Nanobody design against a DUF6894 domain-containing protein

The target was a DUF6894 domain-containing protein from Alphaproteobacteria, and the sequence used may be just one domain of it.

Target sequence: MPKYFIDVAEGTHFIEDEVGTILPDRESGRQVALQSLSDMIKEDLPTGENQTFIATVRDEQGEESYCAKITLSARSSTPLA

Starting nanobody: DVQLQESGGGSVQAGGSLTLSCTASGLTTSRHFMGWYRQAPGKERELIATILFRSIPMYKDSVQGRFIITRDNTGDNTKSTVTLQMNRLKPEDTAVYYCNTRVLRTGEQTWGQGTRVTVSS

Predicted structure:
Amino acid sequence: MPKYFIDVAEGTHFIEDEVGTILPDRESGRQVALQSLSDMIKEDLPTGENQTFIATVRDEQGEESYCAKITLSARSSTPLA
Amino acid sequence: DVQLQESGGGSVQAGGSLTLSCTASGLTTSRHFMGWYRQAPGKERELIATILFRSIPMYKDSVQGRFIITRDNTGDNTKSTVTLQMNRLKPEDTAVYYCNTRVLRTGEQTWGQGTRVTVSS
């Protein structure tokens, strides 16, 4: 079965998967990437006005097979004086 | 600061089992890796198992199928516990095992004090 590498990022910081995971196919890699994004947000609410989360799937050749990104764009209202 | 408290380890005969536990406290976010590295005598420290929150556990080939990492984030997001169940132990698994956390947003790592595991033939 092929091996896939799931890299993750929050904002400008990136963590490369050095170990990889054996998965049956590319669809399984896609599902793992999306589940990783869901887990990253579900347990800890984003607190900034602009935040990005990225999960990237690489194959054994180092080629990206899937990339998913979640972006929060928010703003605070100005308090009335 | 993140604080790590490790437990478990010791001596066991080949074919036996041991369980390591690690609790991280003082976390400022739930978005972090927790995992286990090991360092055998004369070898470099190597990552053997890791998990990002509830994502699929990842294992070094040499331990896959024998070691099981599980993670429990009960209560609040400032505390997390991981357990490494080590089965069918071999003399080659003899090493000091280190718990590690890595915060996703900053890349900052925290290391445990190390837990000695000895597997005799």

The site combined strand residues of the target, including Val8, Glu10 and Ile15, with a helical stretch from Val32 to Glu43 and loop residues such as Asp44. Numbering runs sequentially along each chain, without an antibody scheme. All structures and binding effects here are computed estimates that only experiments could confirm. Edits always refer to the nanobody, and each design was built on the current lead, initially the starting sequence.

Design 1. Arg54Lys changed a CDR2 residue that formed a salt bridge with target Glu43 and lay near the like-charged target Lys42. Engineered into the current lead, it preserved predicted binding and was not adopted. Lysine kept the bridge and eased away from Lys42, suggesting that either positive side chain could serve.

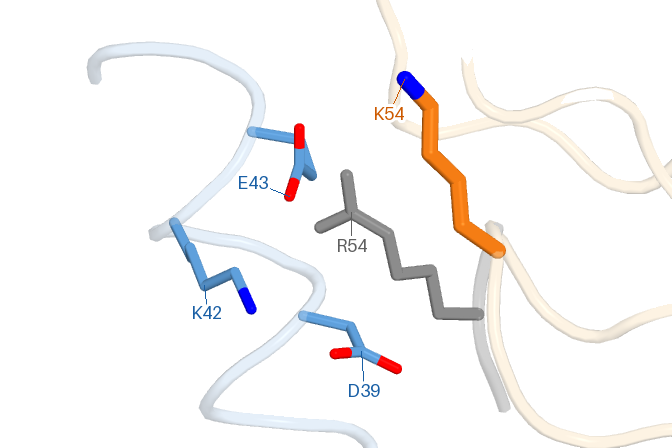
Arg54Lys beside target Asp39, Lys42 and Glu43, with the old side chain gray, the new one orange and target residues blue. Here and below, any dashes link polar atoms that lie close in one sampled model; the text counts only contacts that most of the models share.

Design 2. Leu104Val shortened a CDR3 side chain that packed against target Val8, Ala9, Glu10, Ile15 and Met40. This form was predicted to perform on a par with the current lead, which stayed. Valine reached only Val8 and Ile15, while binder Arg105 gained a salt bridge with Glu10, perhaps offsetting the lost packing.

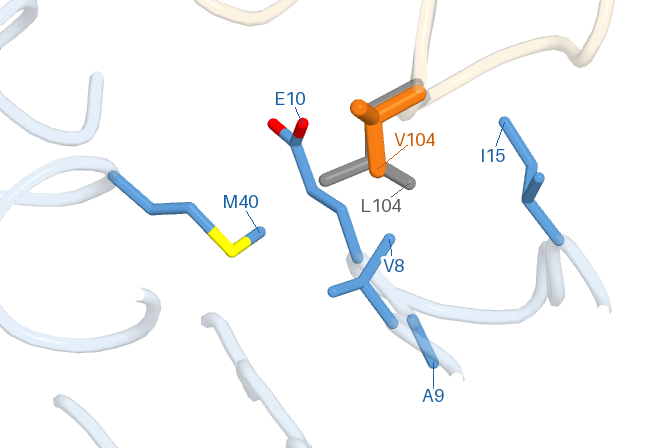
Leu104Val with target Val8, Ala9, Glu10, Ile15 and Met40.

Design 3. Thr106Pro altered a CDR3 residue that only grazed target His13. The variant showed a large loss in computed affinity, and no reliable pose emerged. Proline restricts the backbone and lacks an amide hydrogen, so it may have distorted a loop whose neighboring residues made backbone hydrogen bonds to the target.

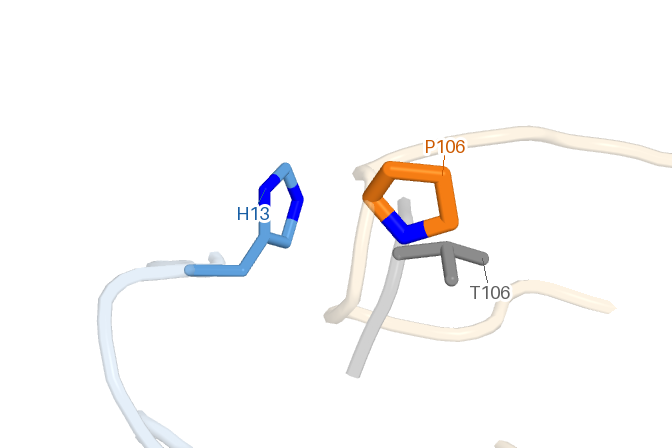
Thr106Pro near target His13, laid onto the earlier design's pose.

Design 4. Ser30Asp/Phe53Trp/Leu104Phe touched all three CDRs. Binder Ser30 had contacted target Glu43 and Asp44, binder Phe53 lay against Asp39 and Glu43, and Leu104 covered the patch around Val8. The substitutions sharply reduced predicted affinity and left the pose uncertain. Aspartate beside acidic residues may have been repelled, and the larger rings may have crowded the interface, but these effects could not be separated.

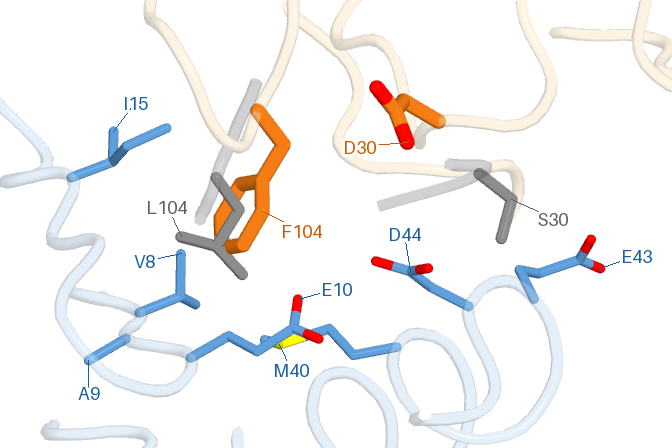
Leu104Phe and Ser30Asp with target Val8, Glu10, Ile15, Met40, Glu43 and Asp44.

Design 5. Arg31Tyr/Ile56Tyr/Thr106Leu came next. In CDR1, Arg31 had formed a salt bridge with target Glu10, packed on target Met40 and Phe53, and hydrogen-bonded to the backbone of Met40 and Asp44. Ile56 touched target Val32, and Thr106 skimmed His13. Together the edits greatly loosened modelled binding, with no dependable pose. Losing the arginine's charge and hydrogen bonds was a plausible cause, though not an isolated one.

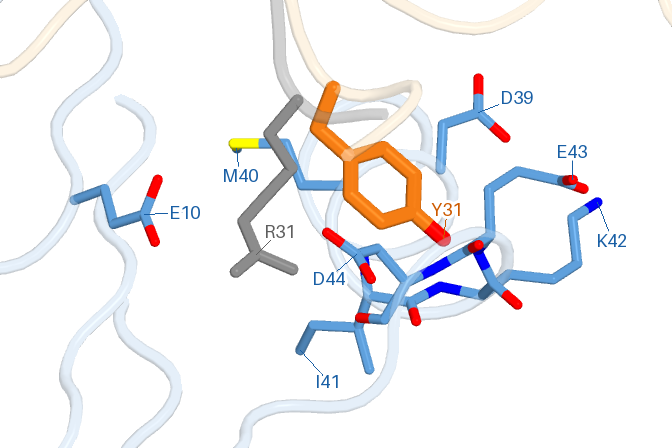
Arg31Tyr laid onto the earlier design's pose, near target Glu10, Met40, Glu43 and Asp44.

Design 6. Leu52Val trimmed a CDR2 residue that rested on target Val8. This form was predicted to perform worse than the current lead and could not be placed with confidence. The shorter, beta-branched valine probably reached this hydrophobic spot less well.

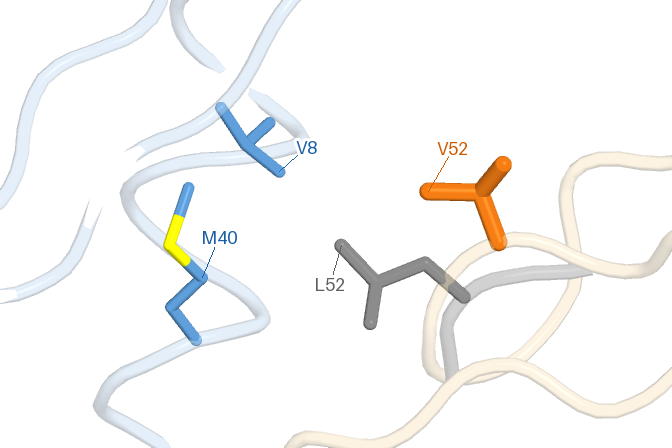
Leu52Val with target Val8 and Met40.

Design 7. Phe53Val/Arg54Lys/Leu104Val joined the edits of designs 1 and 2 to a change at binder Phe53, which had packed on target Asp39 and Glu43. The variant showed a large gain in predicted affinity and became the current lead. Val53 kept those contacts and added Met40, Lys54 held the Glu43 bridge, and Val104 touched Val8, Ala9 and Ile15. Framework Asn77 gained a hydrogen bond to the Glu43 backbone. Smaller side chains may have let the nanobody sit closer, but Phe53Val was never tried alone, so the credit belonged to the combination.

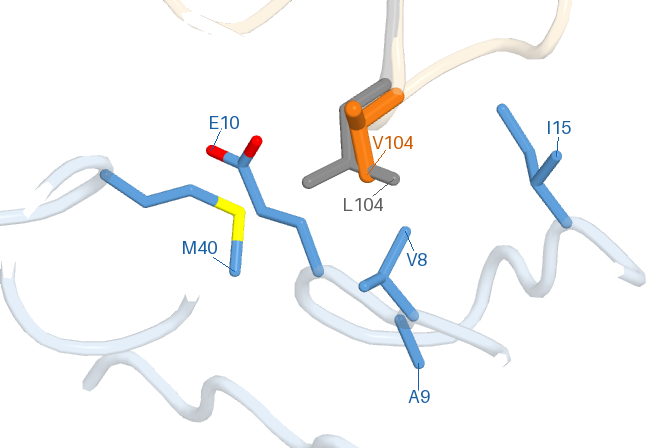
Leu104Val, one edit of this design, with target Val8, Ala9, Glu10, Ile15 and Met40.

Design 8. Ser55Arg replaced a CDR2 serine that hydrogen-bonded to target Asp39. The substitution was neutral for predicted affinity and was set aside. Arginine merely brushed Asp39 and formed no salt bridge, while binder Lys54 moved away from target Lys42. The serine's hydrogen bond appeared dispensable here.

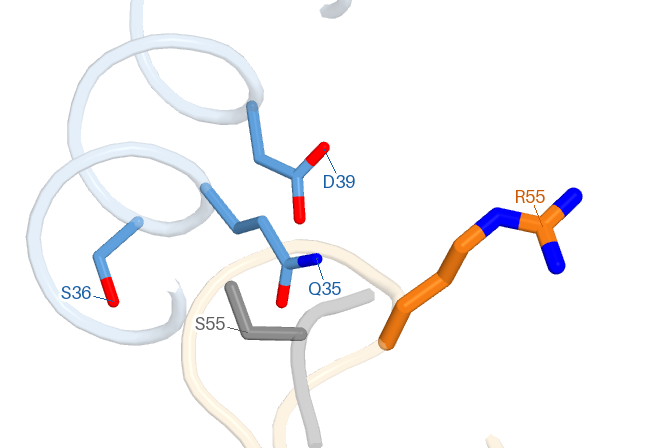
Ser55Arg with target Gln35, Ser36 and Asp39.

Design 9. Ser55Thr/Thr106Arg changed the same partner of target Asp39 along with the threonine at the edge of His13. Introduced into the current lead, the pair markedly loosened predicted binding. Thr55 packed on target Ser36 and gave up the Asp39 bond, while Arg106 hardly met His13. Design 8 had lost that bond without penalty, so the contacts did not explain the drop.

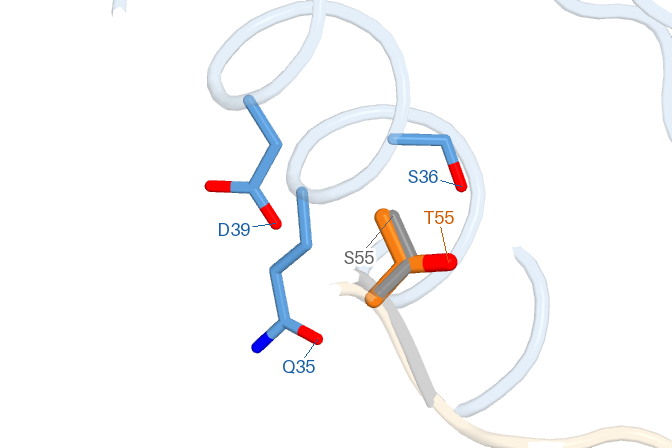
Ser55Thr with target Gln35, Ser36 and Asp39.

Design 10. Val104Ala/Arg105Glu altered adjacent CDR3 residues, the first packed on target Val8, Ala9 and Ile15 and the second on Glu10. This form was predicted to perform far worse than the current lead, and its pose was unresolved. Alanine probably left the hydrophobic patch underfilled, and glutamate would bring negative charge toward Glu10. Either could have contributed.

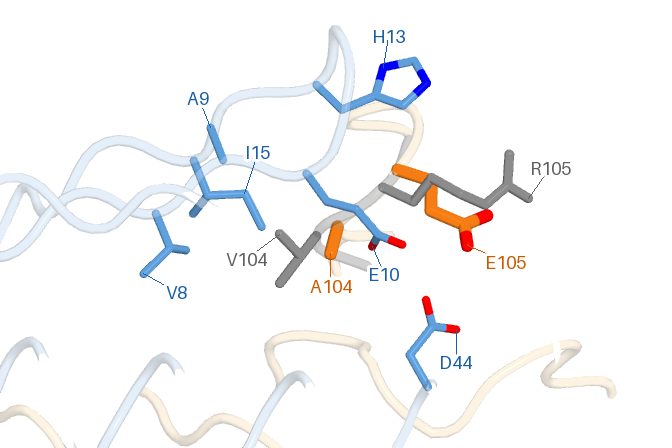
Val104Ala and Arg105Glu with target Val8, Ala9, Glu10, His13, Ile15 and Asp44.

Design 11. Arg105Asn/Thr106Gln put neutral amides at the positions beside target Glu10 and His13. The variant showed a loss in computed affinity. Asn105 still packed on Glu10 and added a backbone hydrogen bond to His13, which Gln106 scarcely reached. Removing positive charge near Glu10 may have mattered, although the glutamine could also have been responsible.

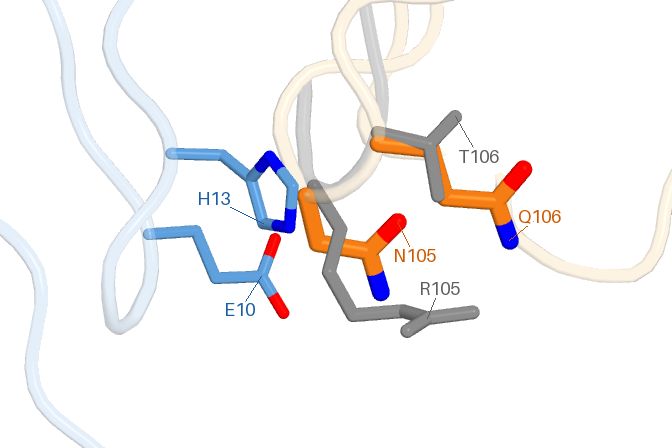
Arg105Asn and Thr106Gln with target Glu10 and His13.

Design 12. Phe33Tyr/Leu52Gly changed two hydrophobic contacts, with Phe33 of CDR1 lying on target Val8 and Ile15, and Leu52 on Val8 and Met40. The substitutions strongly reduced predicted affinity and yielded no trustworthy pose. Glycine removed a side chain whose shortening had already been costly in design 6, and tyrosine may have pushed a hydroxyl into nonpolar surroundings.

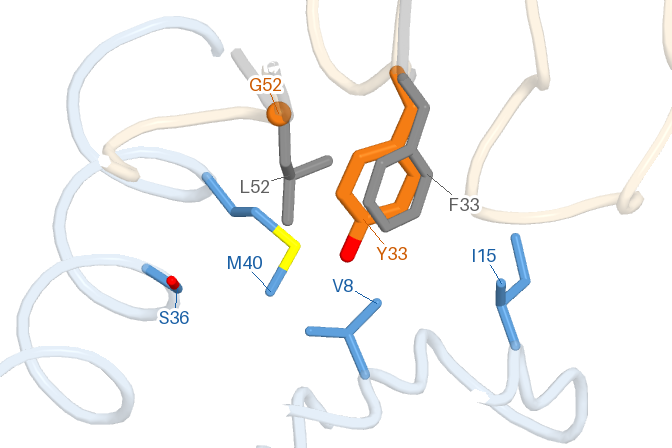
Phe33Tyr and Leu52Gly laid onto the earlier design's pose, with target Val8, Ile15, Ser36 and Met40.

Design 13. Ser30Val replaced a CDR1 serine whose contact in the current lead was a backbone hydrogen bond to target Asp44. The edit greatly tightened predicted binding and was carried forward. Valine kept that bond and packed on Glu43 and Asp44. Elsewhere, binder Val104 reached target Met40 as Leu52 left it, Ile56 reached Gln35, and Ser55 added a backbone hydrogen bond to Asp39. Acidic residues also offer nonpolar carbon atoms, and valine probably covered these better than serine had.

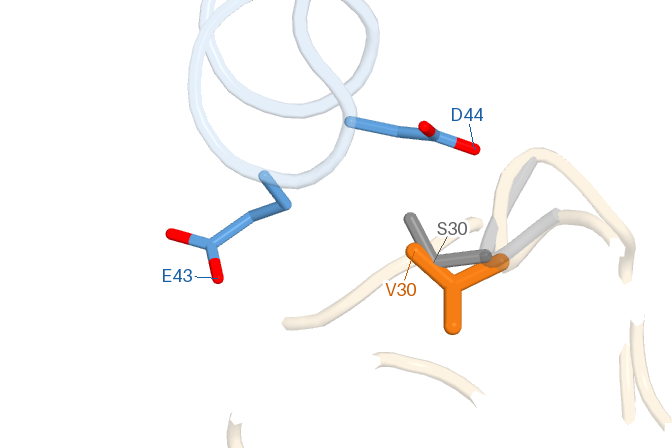
Ser30Val with target Glu43 and Asp44.

Design 14. Ile56Phe enlarged a CDR2 residue packed on target Val32, Gln35 and Ser36. This form was predicted to perform about as well as the current lead and was not retained. The ring kept Val32 but exchanged the other contacts for Thr21, apparently an even trade.

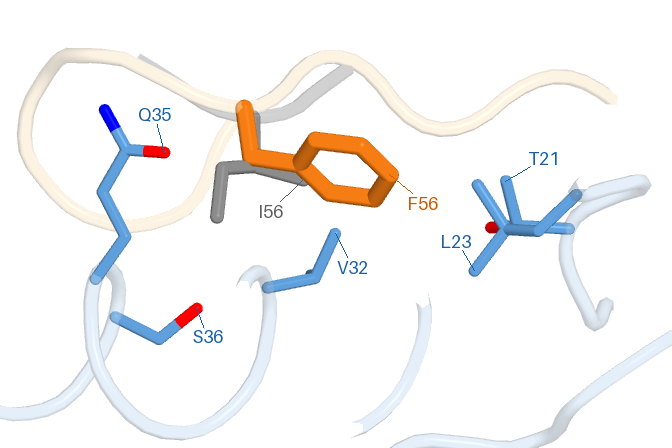
Ile56Phe with target Thr21, Leu23, Val32, Gln35 and Ser36.

Design 15. Ser55Arg/Ile56Phe combined the edits of designs 8 and 14, replacing the serine bonded to target Asp39 and the isoleucine against Val32, Gln35 and Ser36. The variant showed a gain in predicted affinity and became the current lead. Arg55 now formed a salt bridge with Asp39 and packed on Gln35, Phe56 lay on Val32 and Gln35, and binder Lys54 also touched Asp39. Each edit had been neutral alone, so the ring may have helped position the arginine. Val30, absent from design 8, could also have enabled the bridge.

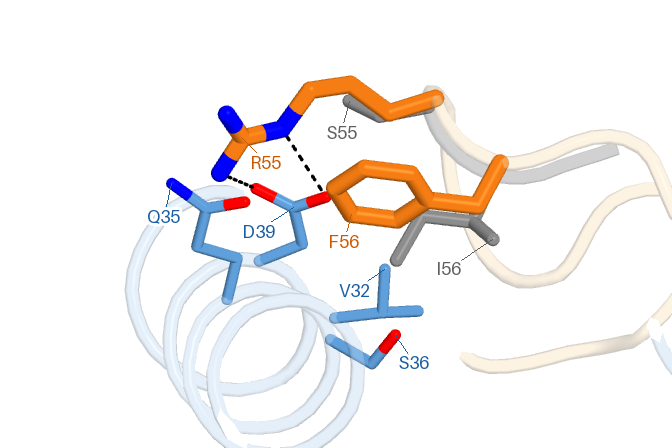
Ile56Phe and Ser55Arg with target Val32, Gln35, Ser36 and Asp39.

Design 16. Arg31Ile/Arg55Glu/Phe56Ile replaced the arginines paired with target Glu10 and Asp39, and the ring on Val32 and Gln35. The substitutions severely reduced predicted affinity, and no credible pose remained. Isoleucine had served at position 56 before, so the likelier causes were the lost salt bridges and a glutamate facing Asp39.

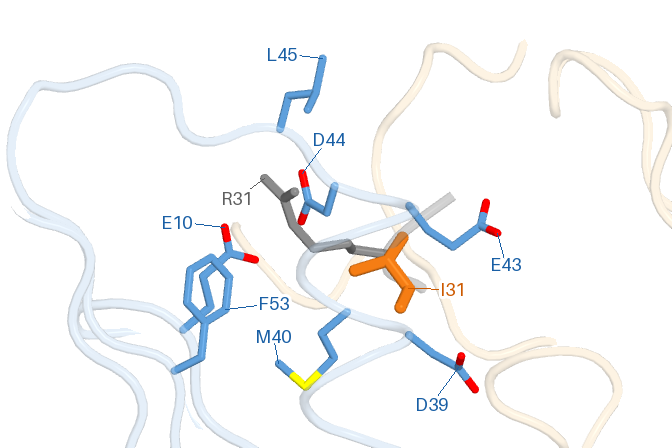
Arg31Ile with target Glu10, Asp39, Met40, Glu43, Asp44 and Phe53.

Design 17. Arg31Lys/Tyr59Leu/Val103Thr changed the arginine that linked target Glu10 to the Asp44 backbone, plus Tyr59, lightly touching target Val19 and Gly20, and Val103, lightly touching Ile15. Built into the current lead, these edits greatly loosened modelled binding. Lys31 formed salt bridges with Glu10 and Asp44 but lost the backbone hydrogen bond and the packing on target Phe53. Binder Val30 also lost its bond to Asp44, and Val104 left Ala9 and Glu10. Charge alone may not replace arginine's flat, hydrogen-bonding group, though Leu59 and Thr103, both still peripheral, could have disturbed the loops.

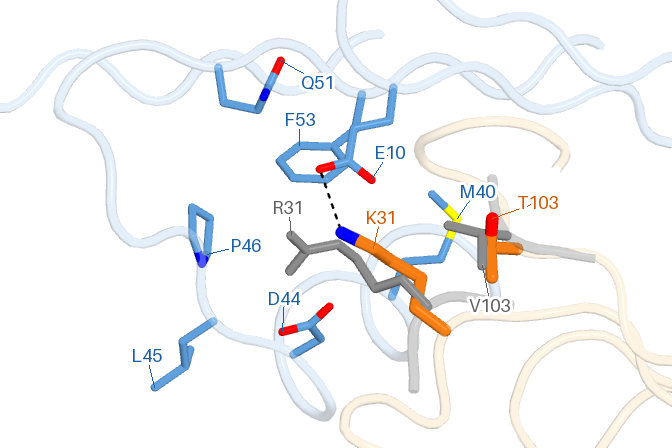
Arg31Lys and Val103Thr, with target residues including Glu10, Met40, Asp44 and Phe53.

Design 18. Thr106Ser removed a methyl group from the residue bordering target His13. This form was predicted to perform on a par with the current lead, which stayed. Serine made the same faint contact, suggesting that a small hydroxyl-bearing residue was enough.

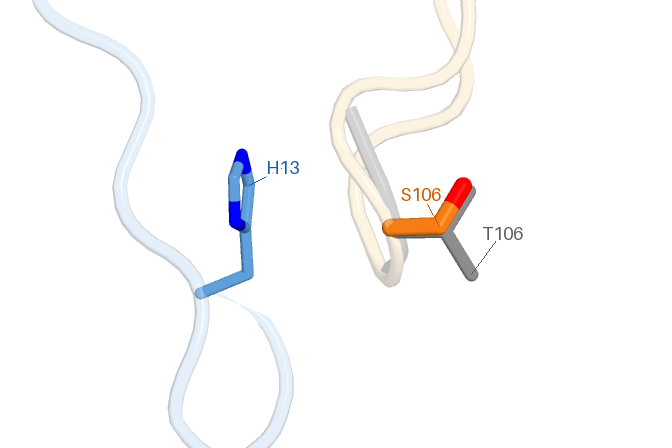
Thr106Ser with target His13.

Design 19. Pro57Leu changed a CDR2 residue in marginal contact with target Thr21. The variant showed essentially no change in computed affinity and was not adopted. Leucine remained at the margin, while binder Phe56 traded target Gln35 for Ile6 and Lys54 slipped from Asp39 toward Lys42. The position probably contributed little directly.

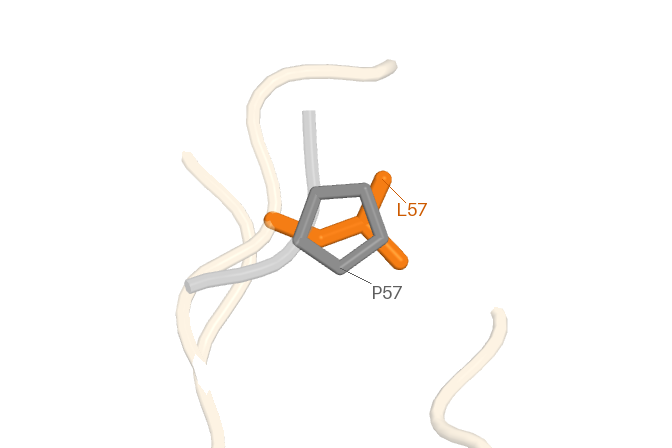
Pro57Leu, with no target residue close enough to be drawn.

The best overall was design 15, carrying Ser30Val/Phe53Val/Arg54Lys/Ser55Arg/Ile56Phe/Leu104Val. Its predicted binding was far better than that of the start, and its interface was modelled with confidence.

Final nanobody: DVQLQESGGGSVQAGGSLTLSCTASGLTTVRHFMGWYRQAPGKERELIATILVKRFPMYKDSVQGRFIITRDNTGDNTKSTVTLQMNRLKPEDTAVYYCNTRVVRTGEQTWGQGTRVTVSS

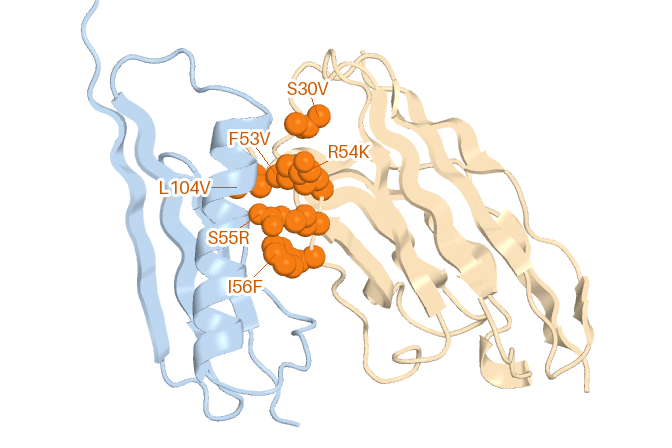
The final complex, with the target pale blue, the binder pale orange and side chains that differ from the start as orange spheres.

The predictions favored a binder that covered the target's hydrophobic patch of Val8, Ile15 and Met40 and met the surrounding acids with positive charge. Binder Phe33, Leu52 and a medium aliphatic residue at 104 covered the patch. Arginine at 31 paired with target Glu10, with Arg105 alongside, while lysine or arginine at 54 paired with Glu43. Along the target helix, the preferred binder residues were valine at 30, valine at 53 in combination with Lys54 and Val104, and Arg55 together with Phe56 against Asp39, Gln35 and Val32.

The clearest things to avoid in the binder were shortening Leu52 and placing proline at 106, where threonine or serine sufficed. With less certainty, because the edits came in groups, the predictions also disfavored replacing Arg31, placing acidic residues at 30, 55 or 105, using bulky rings at 53 and 104, and shrinking 104 to alanine.